A tryptophan on one of the target's strands is the landmark of this site, with small hydrophobic residues, several charged side chains and an Asp-Asn-Pro loop making up much of the rest. The target was an immunity 53 family protein from Streptomyces, and the binder was a nanobody. All structures and binding changes here came from a model's predictions for each variant, not from measurements.

Target sequence: MISNLKVLQQWYTAACDGDWEHSYGIRIETTDNPGWILSVDLARTTLCGRTCETEDQSADGSWISVKSDGIEFVAACDAGSLDRAIGCFNEFAASEPE

Starting nanobody: EVQLVESGGGLVQPGGSLRLSCAASGFNFSAFSMSWVRQAPGKGLEWVADISPSGKYIYYVDSVKGRFTISRDNAKKSLYLQMNSLRAEDTAVYYCARTFRTRRGRIIIDHRGQGTLVTVSS

Predicted starting complex, target first:
Amino acid sequence: MISNLKVLQQWYTAACDGDWEHSYGIRIETTDNPGWILSVDLARTTLCGRTCETEDQSADGSWISVKSDGIEFVAACDAGSLDRAIGCFNEFAASEPE
Amino acid sequence: EVQLVESGGGLVQPGGSLRLSCAASGFNFSAFSMSWVRQAPGKGLEWVADISPSGKYIYYVDSVKGRFTISRDNAKKSLYLQMNSLRAEDTAVYYCARTFRTRRGRIIIDHRGQGTLVTVSS
């Protein structure tokens, strides 16, 4: 199985066309929950216009919130779930086109 | 489904007070930072106040410091904004928002309610 990080890197490499990476990109930041936020710009990529909204809260206190408005993908999560947040983006990016 | 429902808006004279409430459901309220944001007529969204999950850390935009108080009751899944010494420039639709706050103070609004209108006018 290829890691979530390597899949994210592959997507990023494919999105870079000499122009996109000068205005857009990926951000990973910590939050004061505590937790993580993964943000991916979708403008001028094959994912532009693709929306989603999911929420998962587990009994063990882990949580993830995923939302795309078609312009930006955002996955927020608890401090232990960054890899899972990356996985959520990878699944979102791999979804069948409409 | 995350739901945020604001109430308590209305018409008030300058110098008056209002207390806004927000009922939250569909998520573990106590695990999330919450904010009040507002939108004045013809303007963009303005962040007003933020409160950390436990209520321990509270932040305000400078224009409301000393006049507004954000609070939360995690047992009732409720967020509050006490607004005192209201001014005409406080006129706006006020939204309850679930937010994520980064280290440099960037606030990401994840969900917001439908808003409640506050009008400050003679």

In the starting model, the nanobody's CDR1 and CDR3 both reached target Trp63 and the loop at target Asp32 and Asn33. Each mutant was compared with the baseline, meaning the best design up to that point. Edits always refer to the nanobody.

## Asp110Lys + His111Ala

In CDR3, Asp110 hydrogen-bonded to target Ser65 and, through its backbone, Lys67, while sitting near the like-charged Glu55. His111 hydrogen-bonded to target Glu53. Predicted binding was essentially unchanged, and the baseline stayed. Lys110 lay against target Ser65 and Lys67 and bonded to the Val66 backbone, Ala111 made no steady contact, and binder Val2 reached target Glu55. Gains and losses may have cancelled.

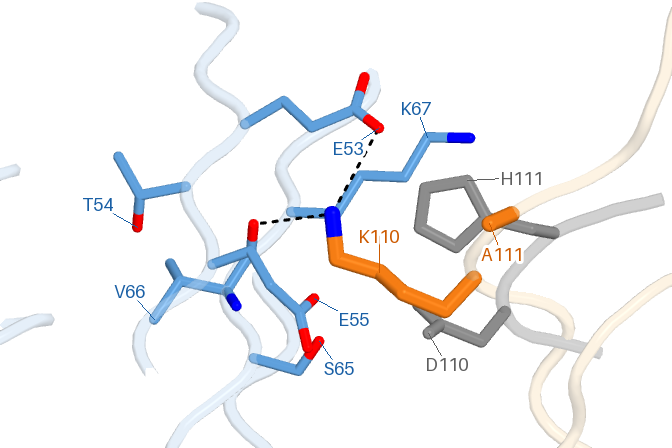
Asp110Lys + His111Ala near target Glu53, Glu55, Ser65 and Lys67, with old side chains gray, new ones orange and target residues blue. These views use one predicted model apiece and draw its polar contacts as dashes; some don't hold up in repeat predictions, and the text doesn't count them.

## Phe32Ser + Thr102Gln + Arg106Tyr

Phe32 in CDR1 rested on target Trp63. In CDR3, Thr102 touched target Glu29, and Arg106 formed salt bridges with target Glu29 and Glu72 near the like-charged Arg27. This mutant came out behind in the prediction and could not be placed reliably. Losing the aromatic contact or the salt bridges could have been responsible.

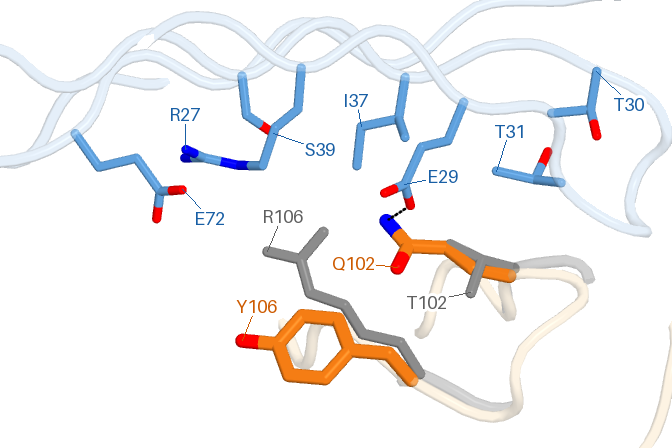
Thr102Gln and Arg106Tyr near target Arg27, Glu29 and Glu72.

## Arg101Gly

Arg101 in CDR3 lay against target Asp32, and their backbones shared a hydrogen bond. Predicted binding was reduced, with no dependable binding geometry. Glycine can still make that backbone bond, so the likely cost was lost side-chain packing or a floppier loop.

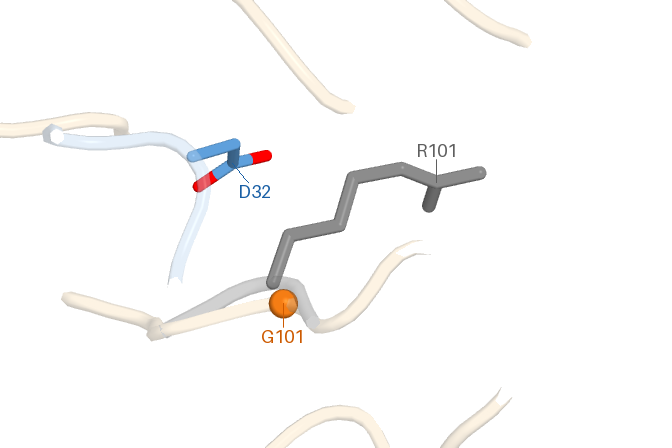
Arg101Gly beside target Asp32.

## Asn28Thr

The backbone of Asn28 in CDR1 hydrogen-bonded to target Gln57. The mutant finished about level in the prediction and was not kept. Thr28 retained that bond and added another to the same glutamine, apparently to little benefit.

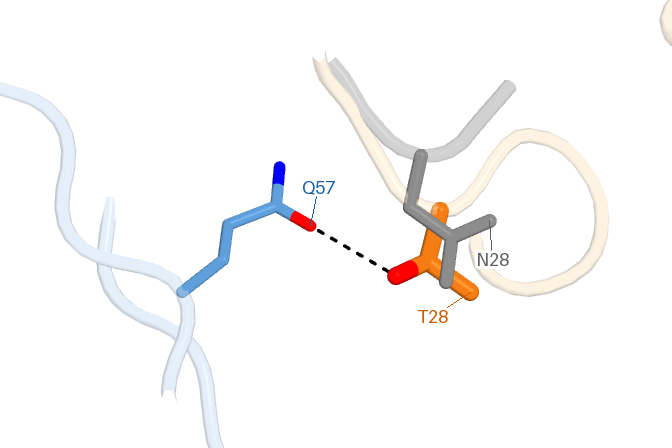
Asn28Thr beside target Gln57.

## Arg98Gln + Thr102Ser + His111Tyr

Arg98 in CDR3 made a salt bridge with target Glu55 and a hydrogen bond to Ser65, while Thr102 and His111 contacted target Glu29 and Glu53, respectively. Together the edits reduced predicted binding, and the model settled on no clear arrangement. The missing positive charge at 98 was a plausible cause, though it was not tested alone.

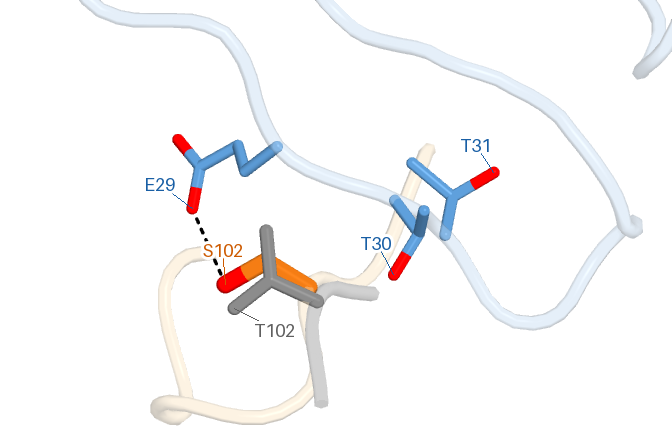
Thr102Ser near target Glu29, Thr30 and Thr31.

## Ser33Gly + Thr102Ile + Ile107Val

Ser33 in CDR1 hydrogen-bonded to target Asp32, Thr102 touched target Glu29, and Ile107 in CDR3 had no steady partner. The prediction put this mutant behind, with a placement too uncertain for reading contacts. The edits at 33 and 102 each removed a hydroxyl near an acidic target residue, which may have mattered.

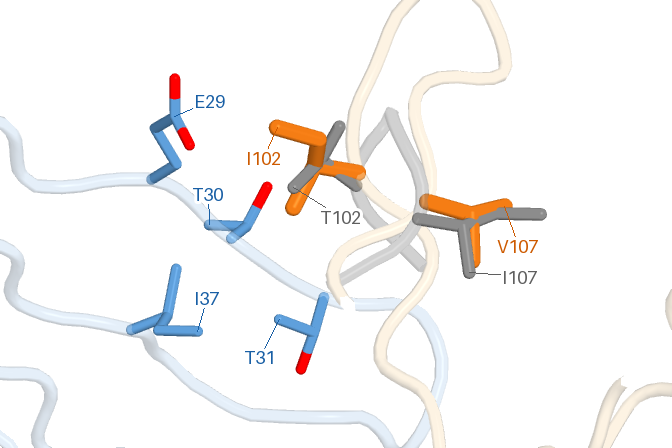
Thr102Ile and Ile107Val with target Glu29, Thr31 and Ile37.

## Arg98Gly + Arg101His + Asp110Glu

Arg98 paired with target Glu55, Arg101 lay on target Asp32, and Asp110 bonded to target Ser65 and Lys67. Predicted binding was reduced, and no trustworthy complex emerged. Removing a salt bridge while leaving an acid near target Glu55 was probably unfavorable, but the edit at 101 could also have contributed.

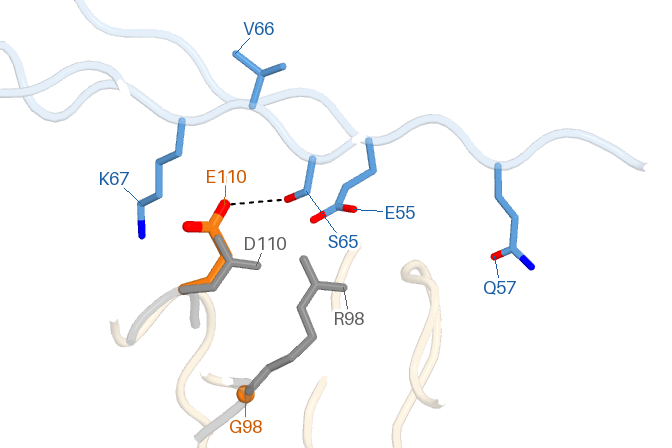
Arg98Gly and Asp110Glu near target Glu55, Ser65 and Lys67.

## Ile108Tyr

Ile108 in CDR3 sat against target Ile37. This mutant came out ahead in the prediction and became the baseline. Tyr108 kept that contact and extended to target Val74, while binder Phe100 gained contact with target Thr31. The larger ring probably covered the hydrophobic strand surface more fully.

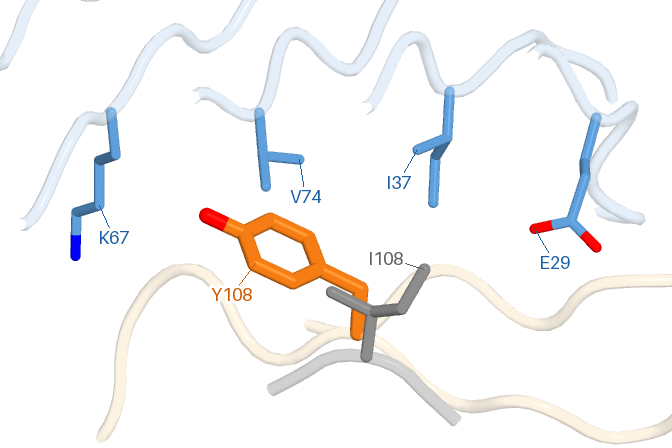
Ile108Tyr near target Ile37, Lys67 and Val74.

## Phe100Val + Asp110Asn

Phe100 in CDR3 nestled among target Thr31, Asn33, Ile37, Trp63 and Ala76, and Asp110 bonded to target Ser65 and Lys67. The pair of edits reduced predicted binding. Val100 reached only target Thr31 and Ala76, Asn110 merely grazed the surface, and binder Pro53 lost contact with target Asn33. Valine was likely too small for the space, although its effect was not isolated.

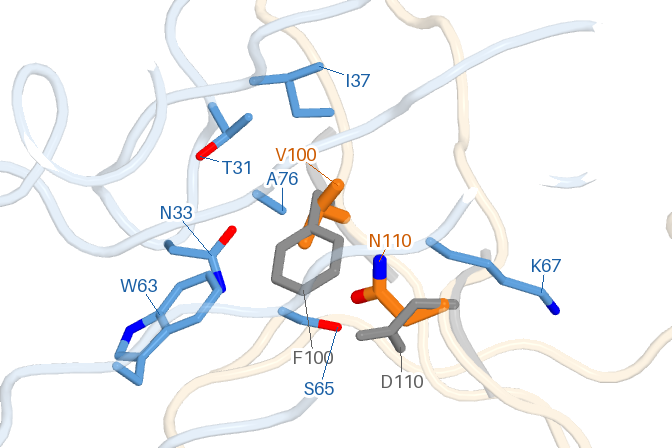
Phe100Val + Asp110Asn with target Thr31, Trp63, Ser65 and Ala76.

## Gly26Ala

Gly26 in CDR1 only brushed target Gln57. Predicted binding was about unchanged, so glycine stayed. Alanine made the same marginal contact, suggesting that a methyl group had little to gain at this edge.

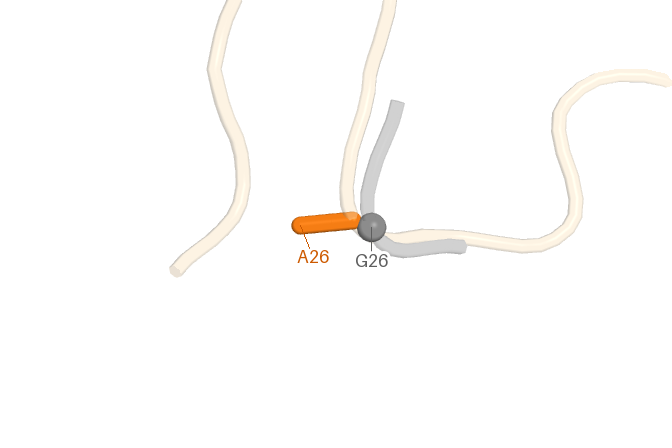
Gly26Ala, with no target residue close enough to be drawn.

## Pro53Arg + Ser54Asp

In CDR2, Pro53 leaned on target Asn33, and Ser54 had no steady contact. Predicted binding was greatly improved, and both edits entered the baseline. Arg53 only skimmed target Asn33 and Pro34, and Asp54 found no lasting partner, but the backbone of binder Ser33 gained a hydrogen bond to target Asn33. The loops may have seated better, though the contacts did not explain so large a gain.

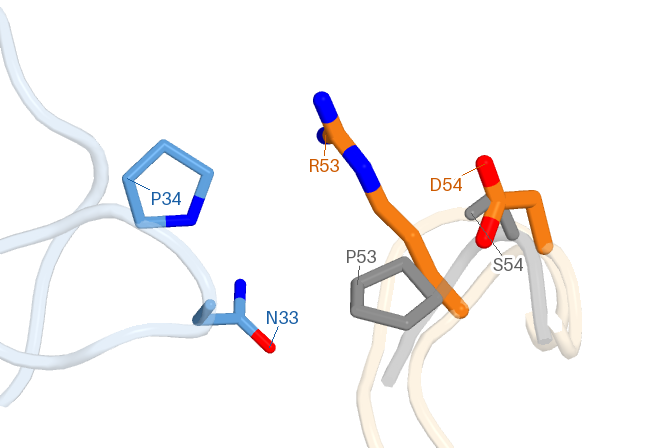
Pro53Arg + Ser54Asp near target Asn33 and Pro34.

## Phe100Ser

In this baseline, Phe100 contacted target Thr31, Asn33, Trp63 and Ala76. The mutant fell behind in the prediction. Ser100 touched target Thr31 and Ile37 and hydrogen-bonded to Asn33, but did not reach Trp63 or Ala76. Binder Ala31 and Asp110 also lost hydrogen bonds. A new polar contact apparently could not replace the ring's packing.

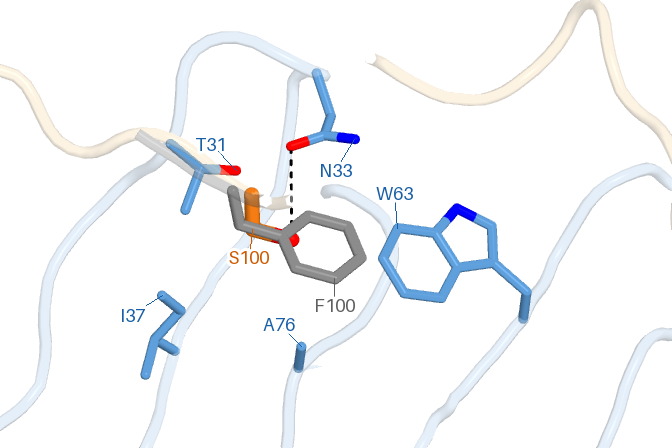
Phe100Ser among target Thr31, Asn33, Ile37, Trp63 and Ala76.

## Phe100Trp + Arg103Leu

Phe100 spanned the space from target Thr31 and Asn33 to Trp63, while Arg103 in CDR3 grazed target Thr30. Predicted binding was reduced. Trp100 contacted target Ile37, Trp63 and Ala76 but gave up Thr31 and Asn33, and Leu103 remained peripheral. Alongside the valine and serine mutants, this suggested that position 100 depended on shape as well as bulk.

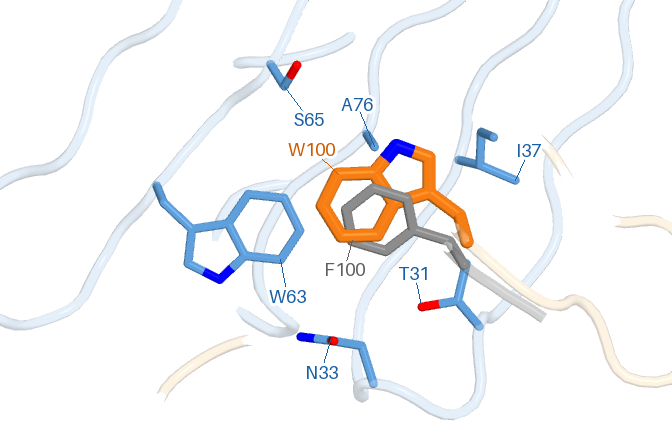
Phe100Trp among target Thr31, Asn33, Ile37, Trp63 and Ala76.

## Asn28Phe + Arg53Tyr + Arg106Glu

Asn28 bonded through its backbone to target Gln57, and Arg53 skimmed target Asn33 and Pro34. Arg106 paired with target Glu29 and Glu72 and hydrogen-bonded to Ser39. The combination came out behind in the prediction. Phe28 lay on target Gln57 and Ser58 and Tyr53 on target Asn33, while Glu106 faced the like-charged target Glu29. Binder Ser33 lost its backbone bond to target Asn33. That loss or the charge repulsion may have outweighed the added packing.

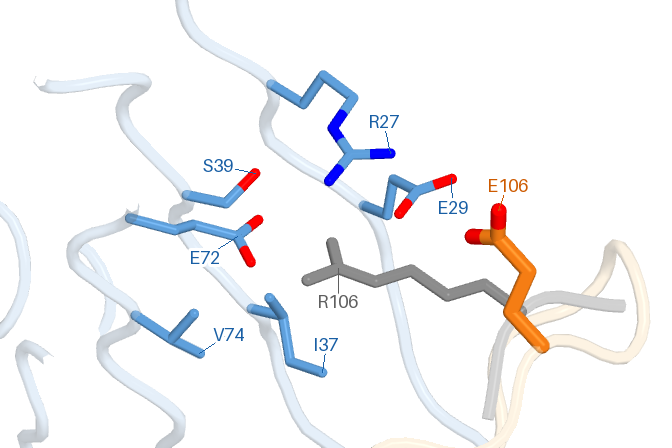
Arg106Glu near target Arg27, Glu29, Ser39 and Glu72.

## Phe32Met + Ser33Met + Arg101Tyr

Binder Phe32, Ser33 and Arg101 contacted target Trp63, Asn33 and Asp32, respectively. Predicted binding was sharply reduced, and the model could not position the nanobody with confidence. Changing both the contact with the tryptophan and the residues holding the target loop probably disrupted the center of the interface.

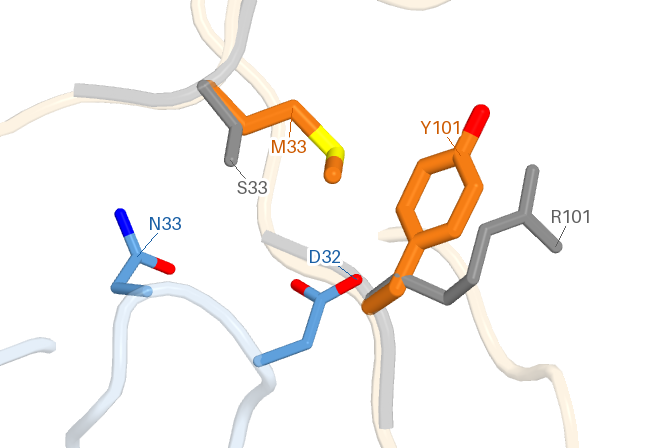
Ser33Met and Arg101Tyr beside target Asp32 and Asn33.

## Arg98Tyr + Arg106Ser

Both arginines formed salt bridges, Arg98 with target Glu55 and Arg106 with target Glu29 and Glu72. This mutant landed far behind in the prediction. Tyr98 hydrogen-bonded to target Glu55 and Ser65, and Ser106 had no stable contact. Neutral hydrogen bonds seemed a poor substitute for the lost charge pairs, but the cost could not be assigned to either edit.

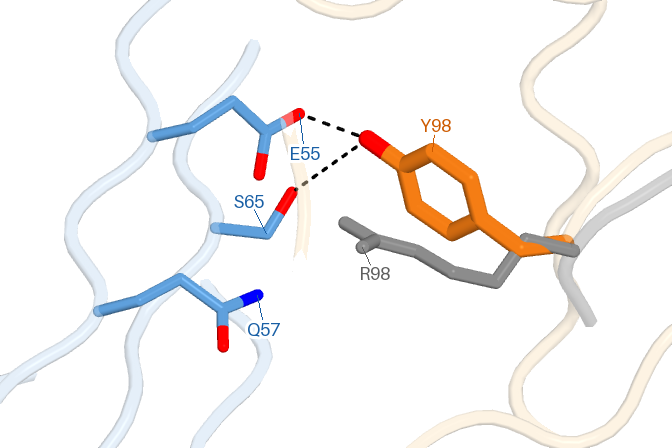
Arg98Tyr near target Glu55, Gln57 and Ser65.

## Ala31Ile

Ala31 in CDR1 used its backbone to hydrogen-bond to target Asn33. The edit left predicted binding much the same and was not carried forward. Ile31 made the same bond, which presumably depended little on the side chain.

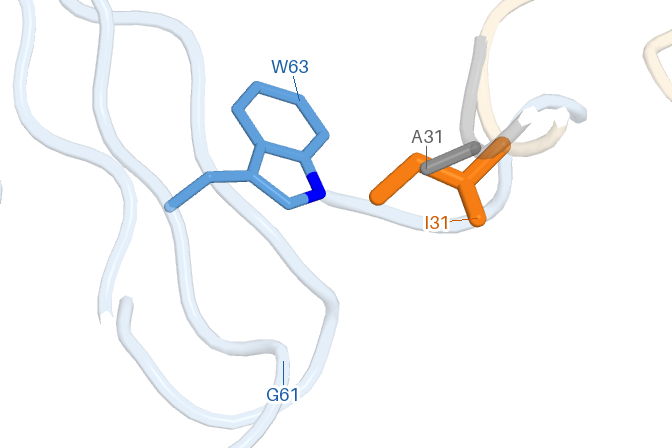
Ala31Ile near target Gly61 and Trp63.

## Ser33Asn + Arg106Glu + Asp110Asn

Ser33 made a backbone bond to target Asn33. Arg106 paired with target Glu29 and Glu72 but sat near Arg27, and Asp110 bonded to target Ser65 and Lys67 but sat near Glu55. Predicted binding was improved, making this the baseline.

Binder Asn33 kept the backbone bond, packed against target Asn33, and hydrogen-bonded to the side chain and backbone of target Asp32. Glu106 formed a salt bridge with target Arg27, though still close to Glu29. Asn110 kept its hydrogen bonds without the like charge. The edits at 106 and 110 had each appeared in a losing mutant, so the fuller grip on the target loop was an attractive explanation, but no edit was isolated.

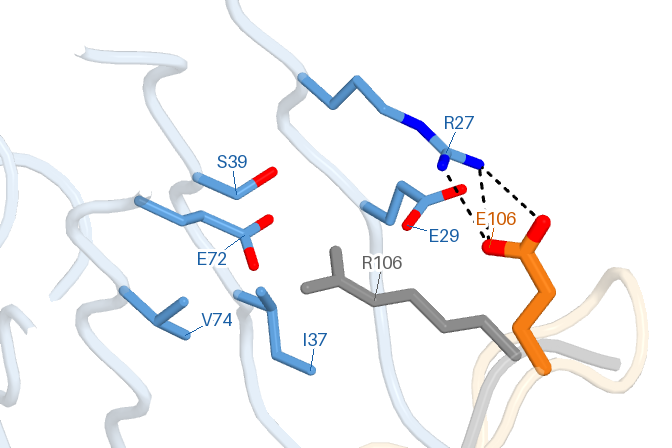
Arg106Glu with target Arg27, Glu29 and Glu72.

## Phe32Ile + Arg103His + Tyr108Leu

Phe32 rested on target Gln57 and Trp63, Arg103 brushed target Thr30, and Tyr108 covered target Ile37 and Val74. The prediction placed this mutant far behind, with no reliable complex to inspect. Replacing both aromatic rings with smaller aliphatic groups likely cost too much packing.

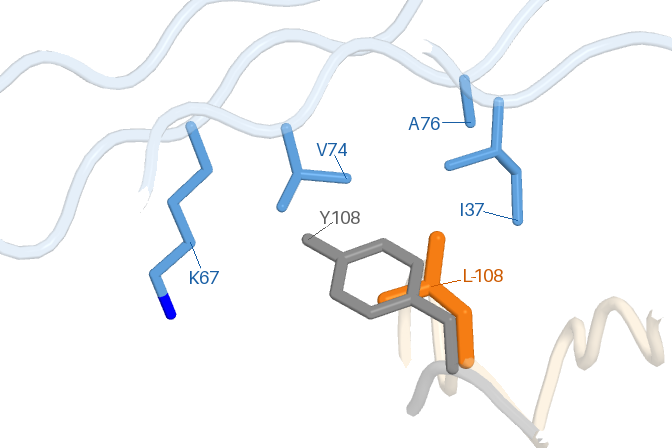
Tyr108Leu near target Ile37, Val74 and Ala76.

## What the predictions favor

The best design was the Ser33Asn + Arg106Glu + Asp110Asn mutant, which also carried Ile108Tyr and Pro53Arg + Ser54Asp. It came out far ahead of the start in the prediction, with a confidently modelled interface.

Final nanobody: EVQLVESGGGLVQPGGSLRLSCAASGFNFSAFNMSWVRQAPGKGLEWVADISRDGKYIYYVDSVKGRFTISRDNAKKSLYLQMNSLRAEDTAVYYCARTFRTRRGEIYINHRGQGTLVTVSS

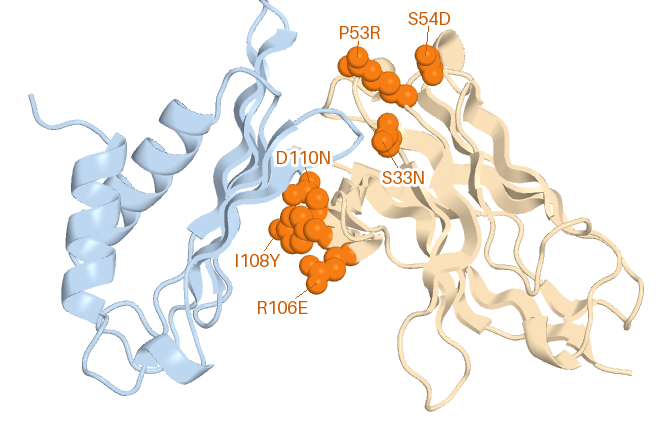
The whole final complex, with the target pale blue, the binder pale orange and side chains that differ from the start as orange spheres.

The predictions favor aromatic side chains over the target's strands: binder Phe32 against target Trp63, Phe100 between that tryptophan and the target loop, and Tyr108 across target Ile37 and Val74. Single edits supported the choices at 100 and 108, whereas the case for 32 rested on combined edits.

At target Asp32 and Asn33, they favor hydrogen bonds from binder Asn33 and the backbones of binder residues 31 and 101, with Arg53 and Asp54 together in CDR2. On the polar strand surface, the preferred arrangement has Arg98 opposite target Glu55 and a hydrogen-bonding residue such as Asn110 by target Ser65. Binder position 106 faces mixed charges, and either arginine or glutamate could find a partner there depending on the other edits.

The things to avoid are glycine at binder position 101, a smaller or larger replacement for Phe100, and combinations that remove Arg98 or the rings at 32 and 108. The single edits at binder positions 26, 28 and 31, where contact was marginal or through the backbone, made little difference to predicted binding.